The target was a Rap1a immunity protein domain-containing protein.

Target sequence: MITRKTLISKLIFAATASFPQLSASQDFTSATVLDWDPVSQNALFQPSITMTNIVAMRTGEHDQIVTCINDWYGTEDQQAERHDEILRVLADYPEHHPQGIILAVIEKACGKF

Starting minibinder: MTREELIRIIEEGPPEIVFFAIFGAGGAKSLEDFLDALPPDVELDDETRERILEIIERKARELLREWRSR

Nothing here was measured; every structure and outcome is a prediction.

The first variant combined Ile17Glu, Phe20Glu and Ala25Arg. In binder helix 2, Ile17 and Phe20 touched target Leu22, with Phe20 also covering target Leu44 and Pro47; Ala25 grazed target Leu11. The variant was predicted to engage the target about as strongly as the start, which remained the working design. In a shifted pose, Glu17 met target Ala14, Glu20 made little contact, and Arg25 formed a backbone hydrogen bond with target Lys10. New contacts may have offset the lost aromatic packing.

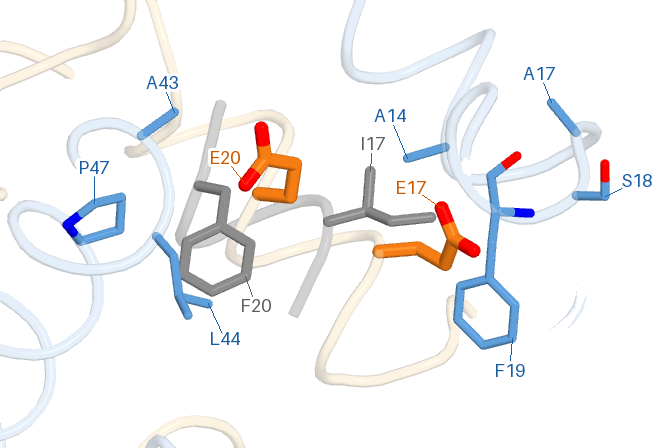
Phe20Glu and Ile17Glu near target Ala14, Leu44 and Pro47, with old side chains gray, new ones orange and target residues blue. These views use one predicted model apiece and draw its polar contacts as dashes; a bond that most other predictions lack is treated as absent in the text.

Pro39Asp, Ala60Asn and Leu64Phe changed a loop proline against target Arg4 and two helix 4 residues against target Met51. Leu64 also reached target Val55, Leu103 and Phe113. With these mutations, the binder ranked below the working design in predicted binding. No reliable pose emerged; perhaps that hydrophobic patch tolerated added polarity or bulk poorly.

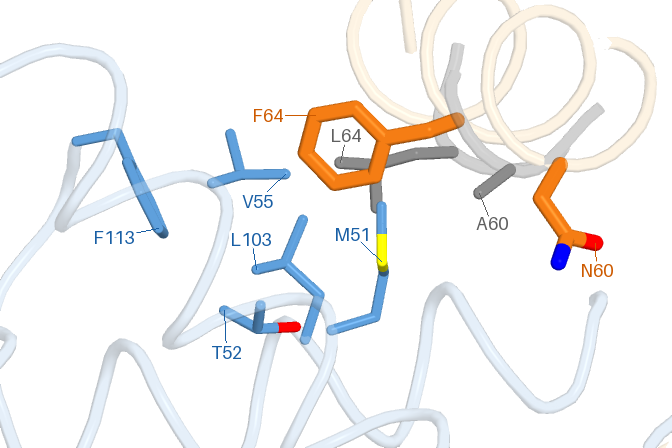
Leu64Phe and Ala60Asn beside target Met51, Val55 and Phe113.

Next came Ile17Phe, Phe34Tyr and Arg68Lys. Ile17 touched target Leu22, Phe34 had no steady partner, and Arg68 contacted the target's Leu103, Glu107 and Phe113 backbone. Carrying these, the binder was predicted to bind worse. Its placement was uncertain, but lysine may have failed to reproduce arginine's simultaneous salt bridge and hydrogen bond.

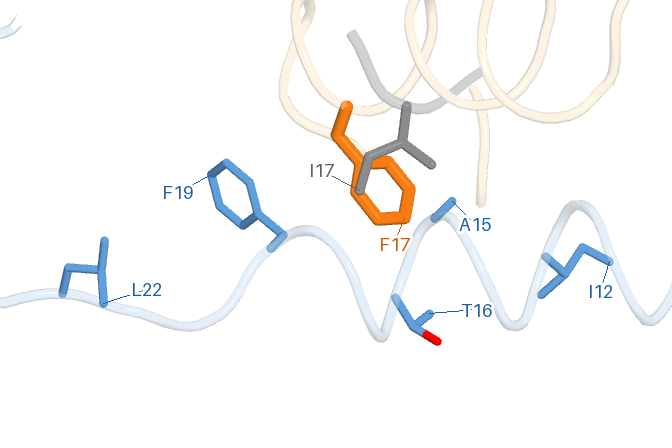
Ile17Phe near target Phe19 and Leu22.

Glu16Asp shortened a side chain resting on target Leu22, while Ala25Tyr and Ala28Arg enlarged loop residues that grazed target Leu11 and Gln46, respectively. In silico, the set lowered affinity. Crowding at the loop was one possibility, though there was no dependable pose to check.

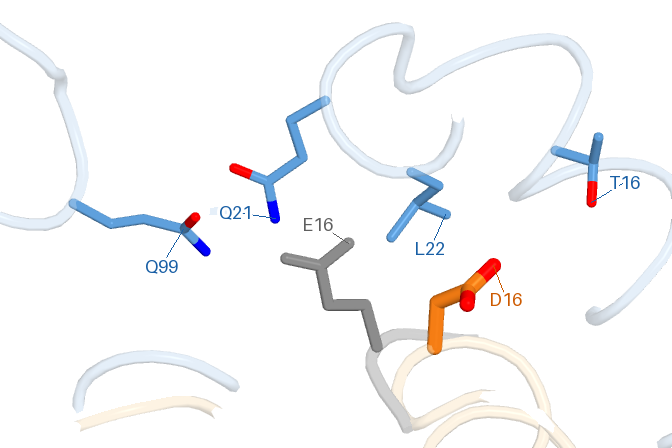
Glu16Asp laid onto the earlier pose, near target Leu22 and Gln99.

Met1Tyr, Glu16Gln and Leu38Trp followed. Met1 had touched target Lys5 and Glu16 target Leu22, while Leu38 lacked a steady contact. When these were made, predicted binding stayed put, and they were not kept. Tyr1 met target Ile12, Gln16 hydrogen-bonded to target Gln99, and Trp38 brushed target Arg4, apparently an even trade.

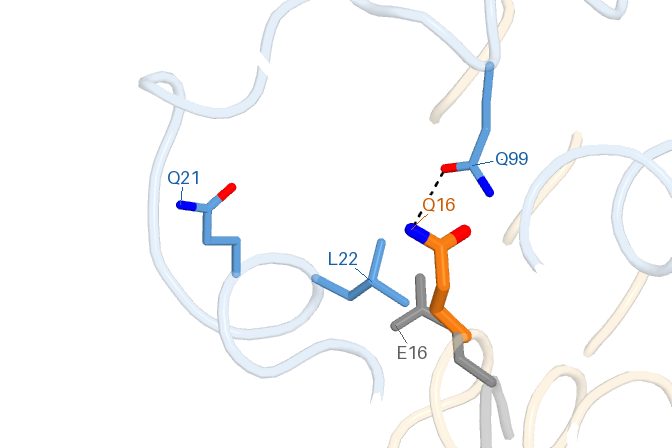
Glu16Gln with target Gln21, Leu22 and Gln99.

Another variant carried Phe19Gln, Ile56Leu and Arg70Met. Binder Phe19 lay against target Met51 and Ile54, Ile56 had no steady partner, and Arg70 touched target His97. Against the target, it performed better in the predictions and became the working design. Gln19 hydrogen-bonded to target Gln99 and touched target Phe19, while Met70 stayed on target His97. The pose shifted, bringing binder Ile22 onto target Thr50, Met51 and Ile54. The gain plausibly came from adding a polar bond while keeping that patch covered.

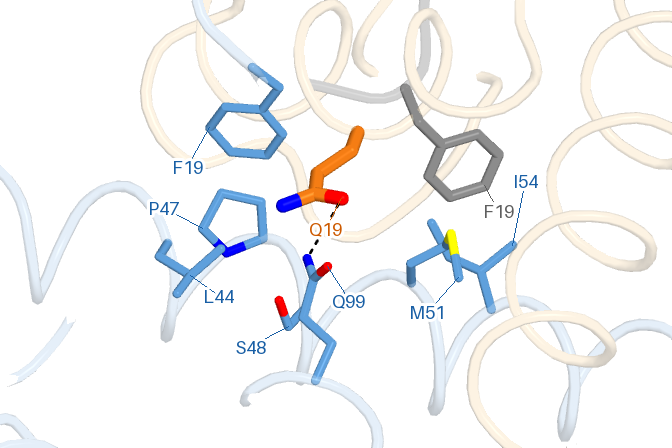
Phe19Gln among target Phe19, Met51, Ile54 and Gln99.

Pro39Met, Asp41Gln and Arg61Ser came next. Pro39 leaned on target Arg4, Asp41 formed a salt bridge with it, and Arg61 hydrogen-bonded to the backbone of target Arg58. The modelled variant engaged the target less strongly than the working design. It could not be placed reliably, but losing aspartate's charge and arginine's reach could explain the drop.

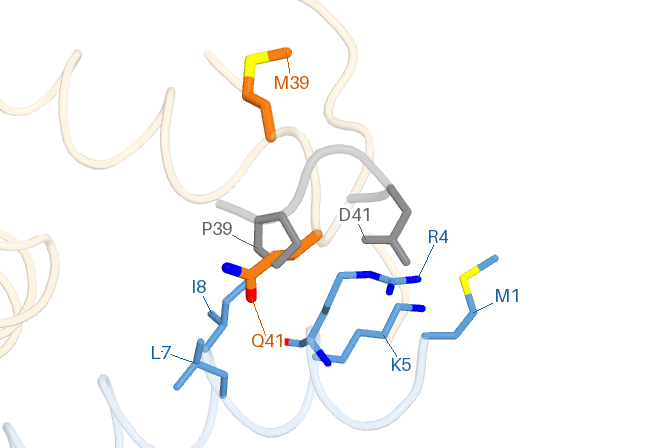
Asp41Gln and Pro39Met laid onto the earlier pose, near target Arg4 and Leu7.

Gly13Met and Ser30Asn altered two loop positions: Gly13 had no steady contact, and Ser30 skimmed target Ile54. With this pair, the binder ranked above the working design in predicted binding, and both were kept. Met13 reached target Ile8, while Asn30 had no steady partner. In the shifted pose, binder Gln19 and Phe23 took over from Ile22 around target Met51. The added hydrophobic contact may have helped, though neither mutation was tried alone.

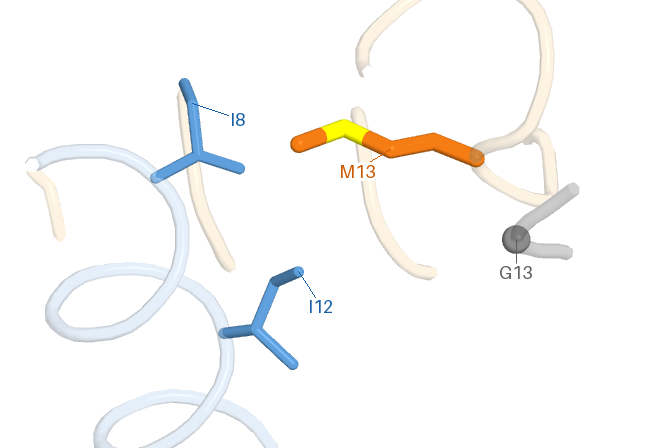
Gly13Met beside target Ile8 and Ile12.

Phe23Leu, Glu54Arg and Leu63Trp were then combined. Phe23 covered target Thr50, Met51 and Ile54, Glu54 brushed target Arg58, and Leu63 touched target Met51. Carrying these, the binder was predicted to bind far worse, with no trustworthy pose. Shrinking one side chain and enlarging another may have spoiled the fit around target Met51, and Arg54 may have repelled target Arg58.

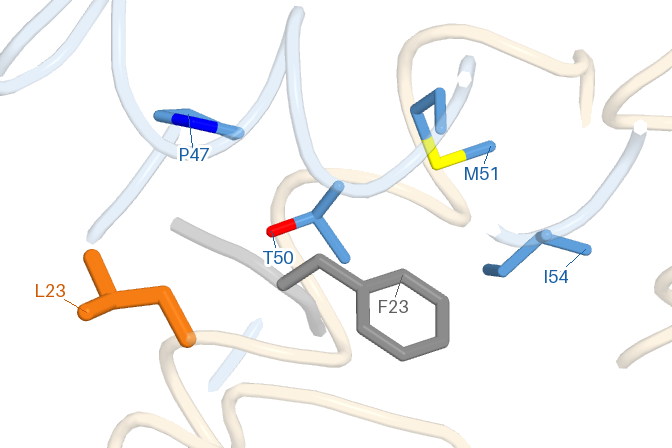
Phe23Leu laid onto the earlier pose, against target Thr50, Met51 and Ile54.

Ala21Asn, Leu31Phe and Asp46Glu spanned three helices. Ala21 touched target Leu11, Leu31 touched target Ile54, and Asp46 had no steady partner. In silico, affinity fell sharply. Asn21 and Phe31 kept those partners, and binder Glu32 replaced Glu50 in a salt bridge to target Arg58, but Ala60 and Arg61 lost their packing against target Ile54 and Val55. The bulkier Phe31 may have nudged helix 4 away.

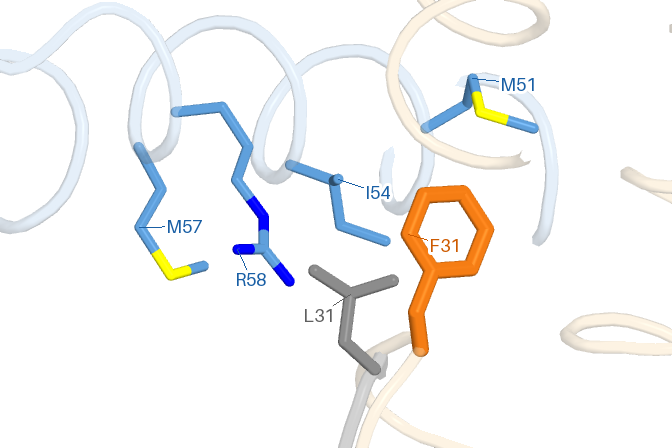
Leu31Phe near target Ile54, Met57 and Arg58.

Then came Gln19Glu, Pro39Asp and Ala60Val. Gln19 hydrogen-bonded to target Ser48 and Gln99, Pro39 touched target Leu7, and Ala60 sat against target Met51 and Ile54. When these were made, predicted binding went down steeply and the pose became uncertain. Likely costs included placing charges against nonpolar surface, losing glutamine's hydrogen-bond donor and crowding position 60.

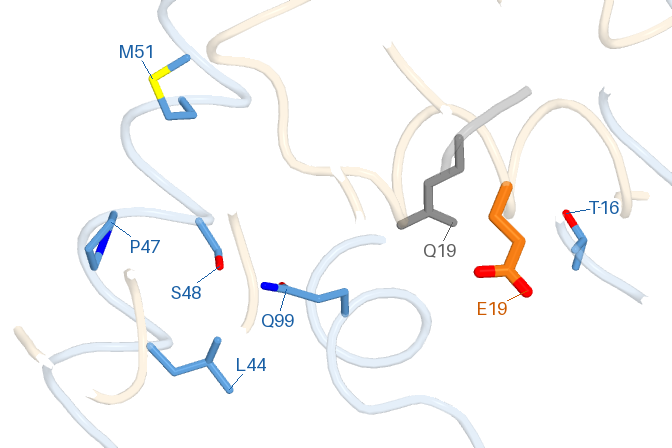
Gln19Glu near target Ser48, Met51 and Gln99.

Ile17Glu, Ala21Asn and Ala25Arg regrouped earlier mutations in and just after helix 2. Ile17 grazed target Ile12, Ala21 rested on target Leu11, and Ala25 grazed target Ala14. Against the target, this variant performed far better in the predictions and became the working design. Glu17 lay against target Phe19, Asn21 gripped target Lys10 through packing and hydrogen bonds, and Arg25 made only glancing contacts. The pose shifted, bringing binder Met1 and Leu6 onto target Leu11, and Ile9 onto target Ala15. Each mutation had already appeared in a variant that brought no gain, so the benefit probably depended on the combination or the updated background.

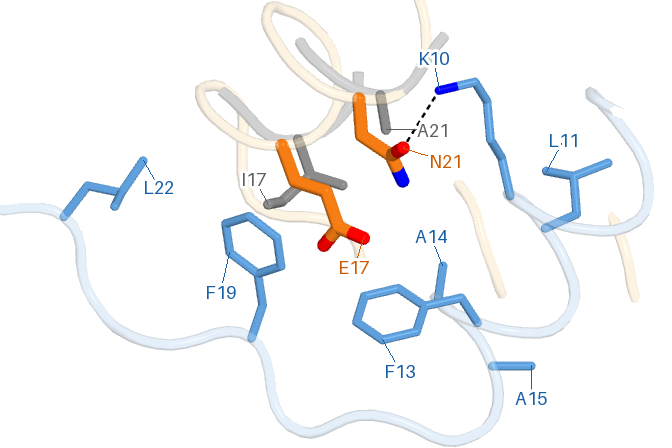
Ile17Glu and Ala21Asn with target Lys10, Leu11 and Phe19.

Glu16Asp, Glu17Arg and Phe20Leu all lay in helix 2. Glu16 had no steady contact, Glu17 touched target Phe19, and Phe20 covered target Leu44 and Pro47. The modelled variant engaged the target far less strongly. Asp16 and Arg17 made only faint contacts, Leu20 moved to target Phe19 and Gln21, and the binder's recent contacts with target Leu11 and Ala15 vanished. The charge reversal or the missing ring may have undone the previous pose.

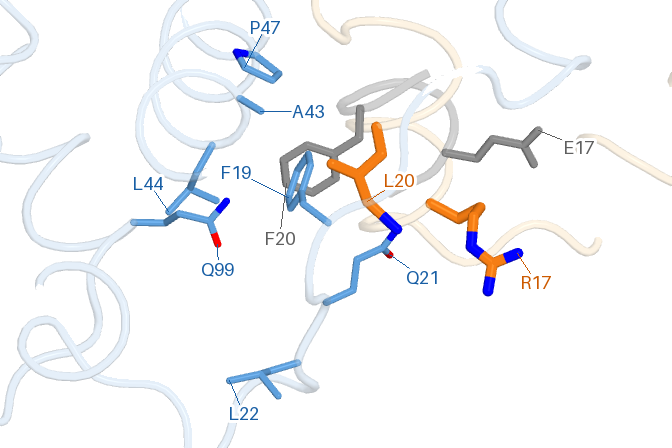
Phe20Leu and Glu17Arg near target Phe19, Gln21, Leu44 and Pro47.

Ile9Arg, Gly26Thr and Asp33Phe followed. Ile9 touched target Ala15, Gly26 skimmed target Ile2, Thr6 and Lys10, and Asp33 touched target Met1 and hydrogen-bonded to the backbone of target Ile2. With these, the binder ranked far below the working design in predicted binding. No convincing pose emerged, but arginine probably suited the small nonpolar contact poorly, and a phenylalanine side chain could not supply that hydrogen bond.

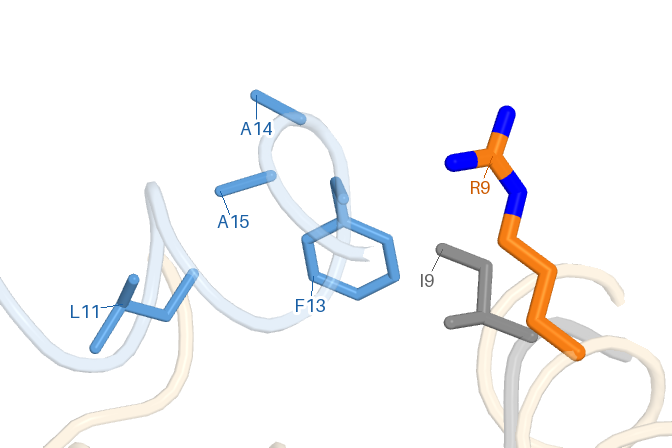
Ile9Arg beside target Leu11 and Ala15.

Ala37Lys replaced a helix 3 residue touching target Ile2 and Leu7, while Ala60Gly and Leu64Ile altered two on the patch around target Met51. Carrying these, the binder was predicted to bind worse. Lys37 hydrogen-bonded to the backbone of target Ile2, but Gly60 hardly reached the target, and Ile64 retained target Val55 and Phe113 while losing target Met51, Thr52 and Leu103. Thinner hydrophobic packing seemingly outweighed the new polar contacts.

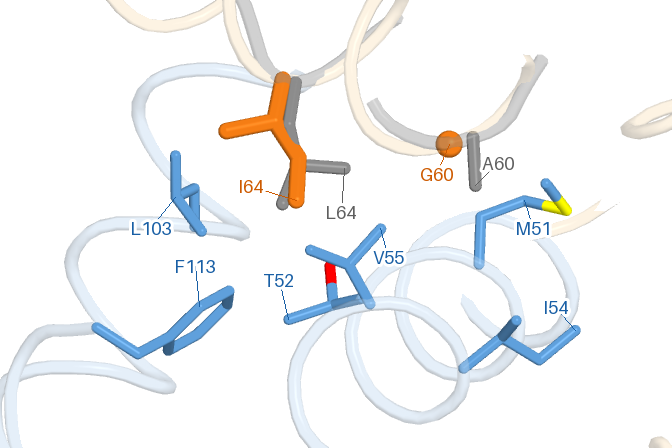
Leu64Ile and Ala60Gly among target Met51, Val55, Leu103 and Phe113.

Glu50Trp, Trp67Tyr and Arg68Leu ran along helix 4. Glu50 and Arg68 formed salt bridges with target Arg58 and Glu107, respectively, while Trp67 touched target Ser48 and hydrogen-bonded to target Gln99. In silico, the set greatly lowered affinity and left no reliable pose. Removing both salt bridges was a plausible cause, possibly compounded by the smaller ring at 67.

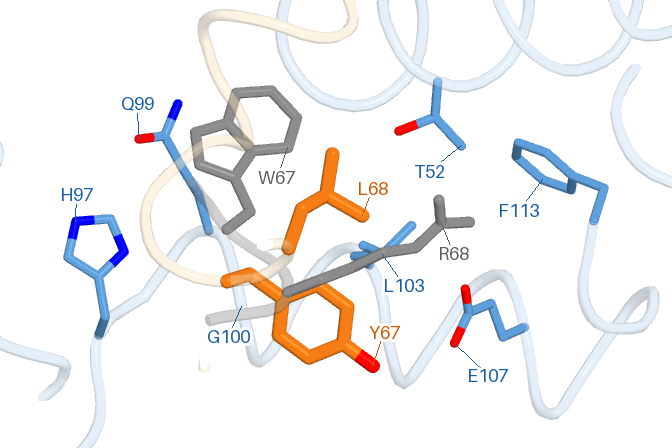
Trp67Tyr and Arg68Leu laid onto the earlier pose, near target Gln99, Glu107 and Phe113.

The best design carried Gly13Met, Ile17Glu, Phe19Gln, Ala21Asn, Ala25Arg, Ser30Asn, Ile56Leu and Arg70Met, and was predicted to bind far better than the start.

Final sequence: MTREELIRIIEEMPPEEVQFNIFGRGGAKNLEDFLDALPPDVELDDETRERILEILERKARELLREWRSM

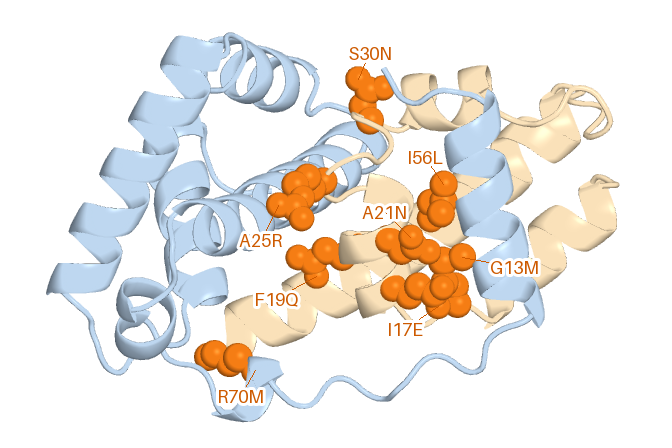
The final complex, with the target pale blue, the binder pale orange and mutated side chains as orange spheres.

Although mutations always came in groups, the predictions favored close hydrophobic packing around target Met51, Ile54 and Val55, supplied by the binder's aromatic Phe23, small Ala60 and leucines at 31, 63 and 64. Around that core, they favored binder Glu50 and Glu57 facing target Arg58, Trp67 at target Gln99, and Arg68 at target Glu107. In helix 2, the preferred combination was neutral Gln19, Phe20 on target Leu44 and Pro47, and Asn21 bonding to target Lys10, accompanied by Glu17 and Arg25. The target's N-terminal stretch was best matched by nonpolar residues such as binder Ile9, plus a hydrogen bond from Asp33. The predictions disfavored variants that resized the core side chains, removed salt bridges, or put a charge at binder positions 9, 19 or 39.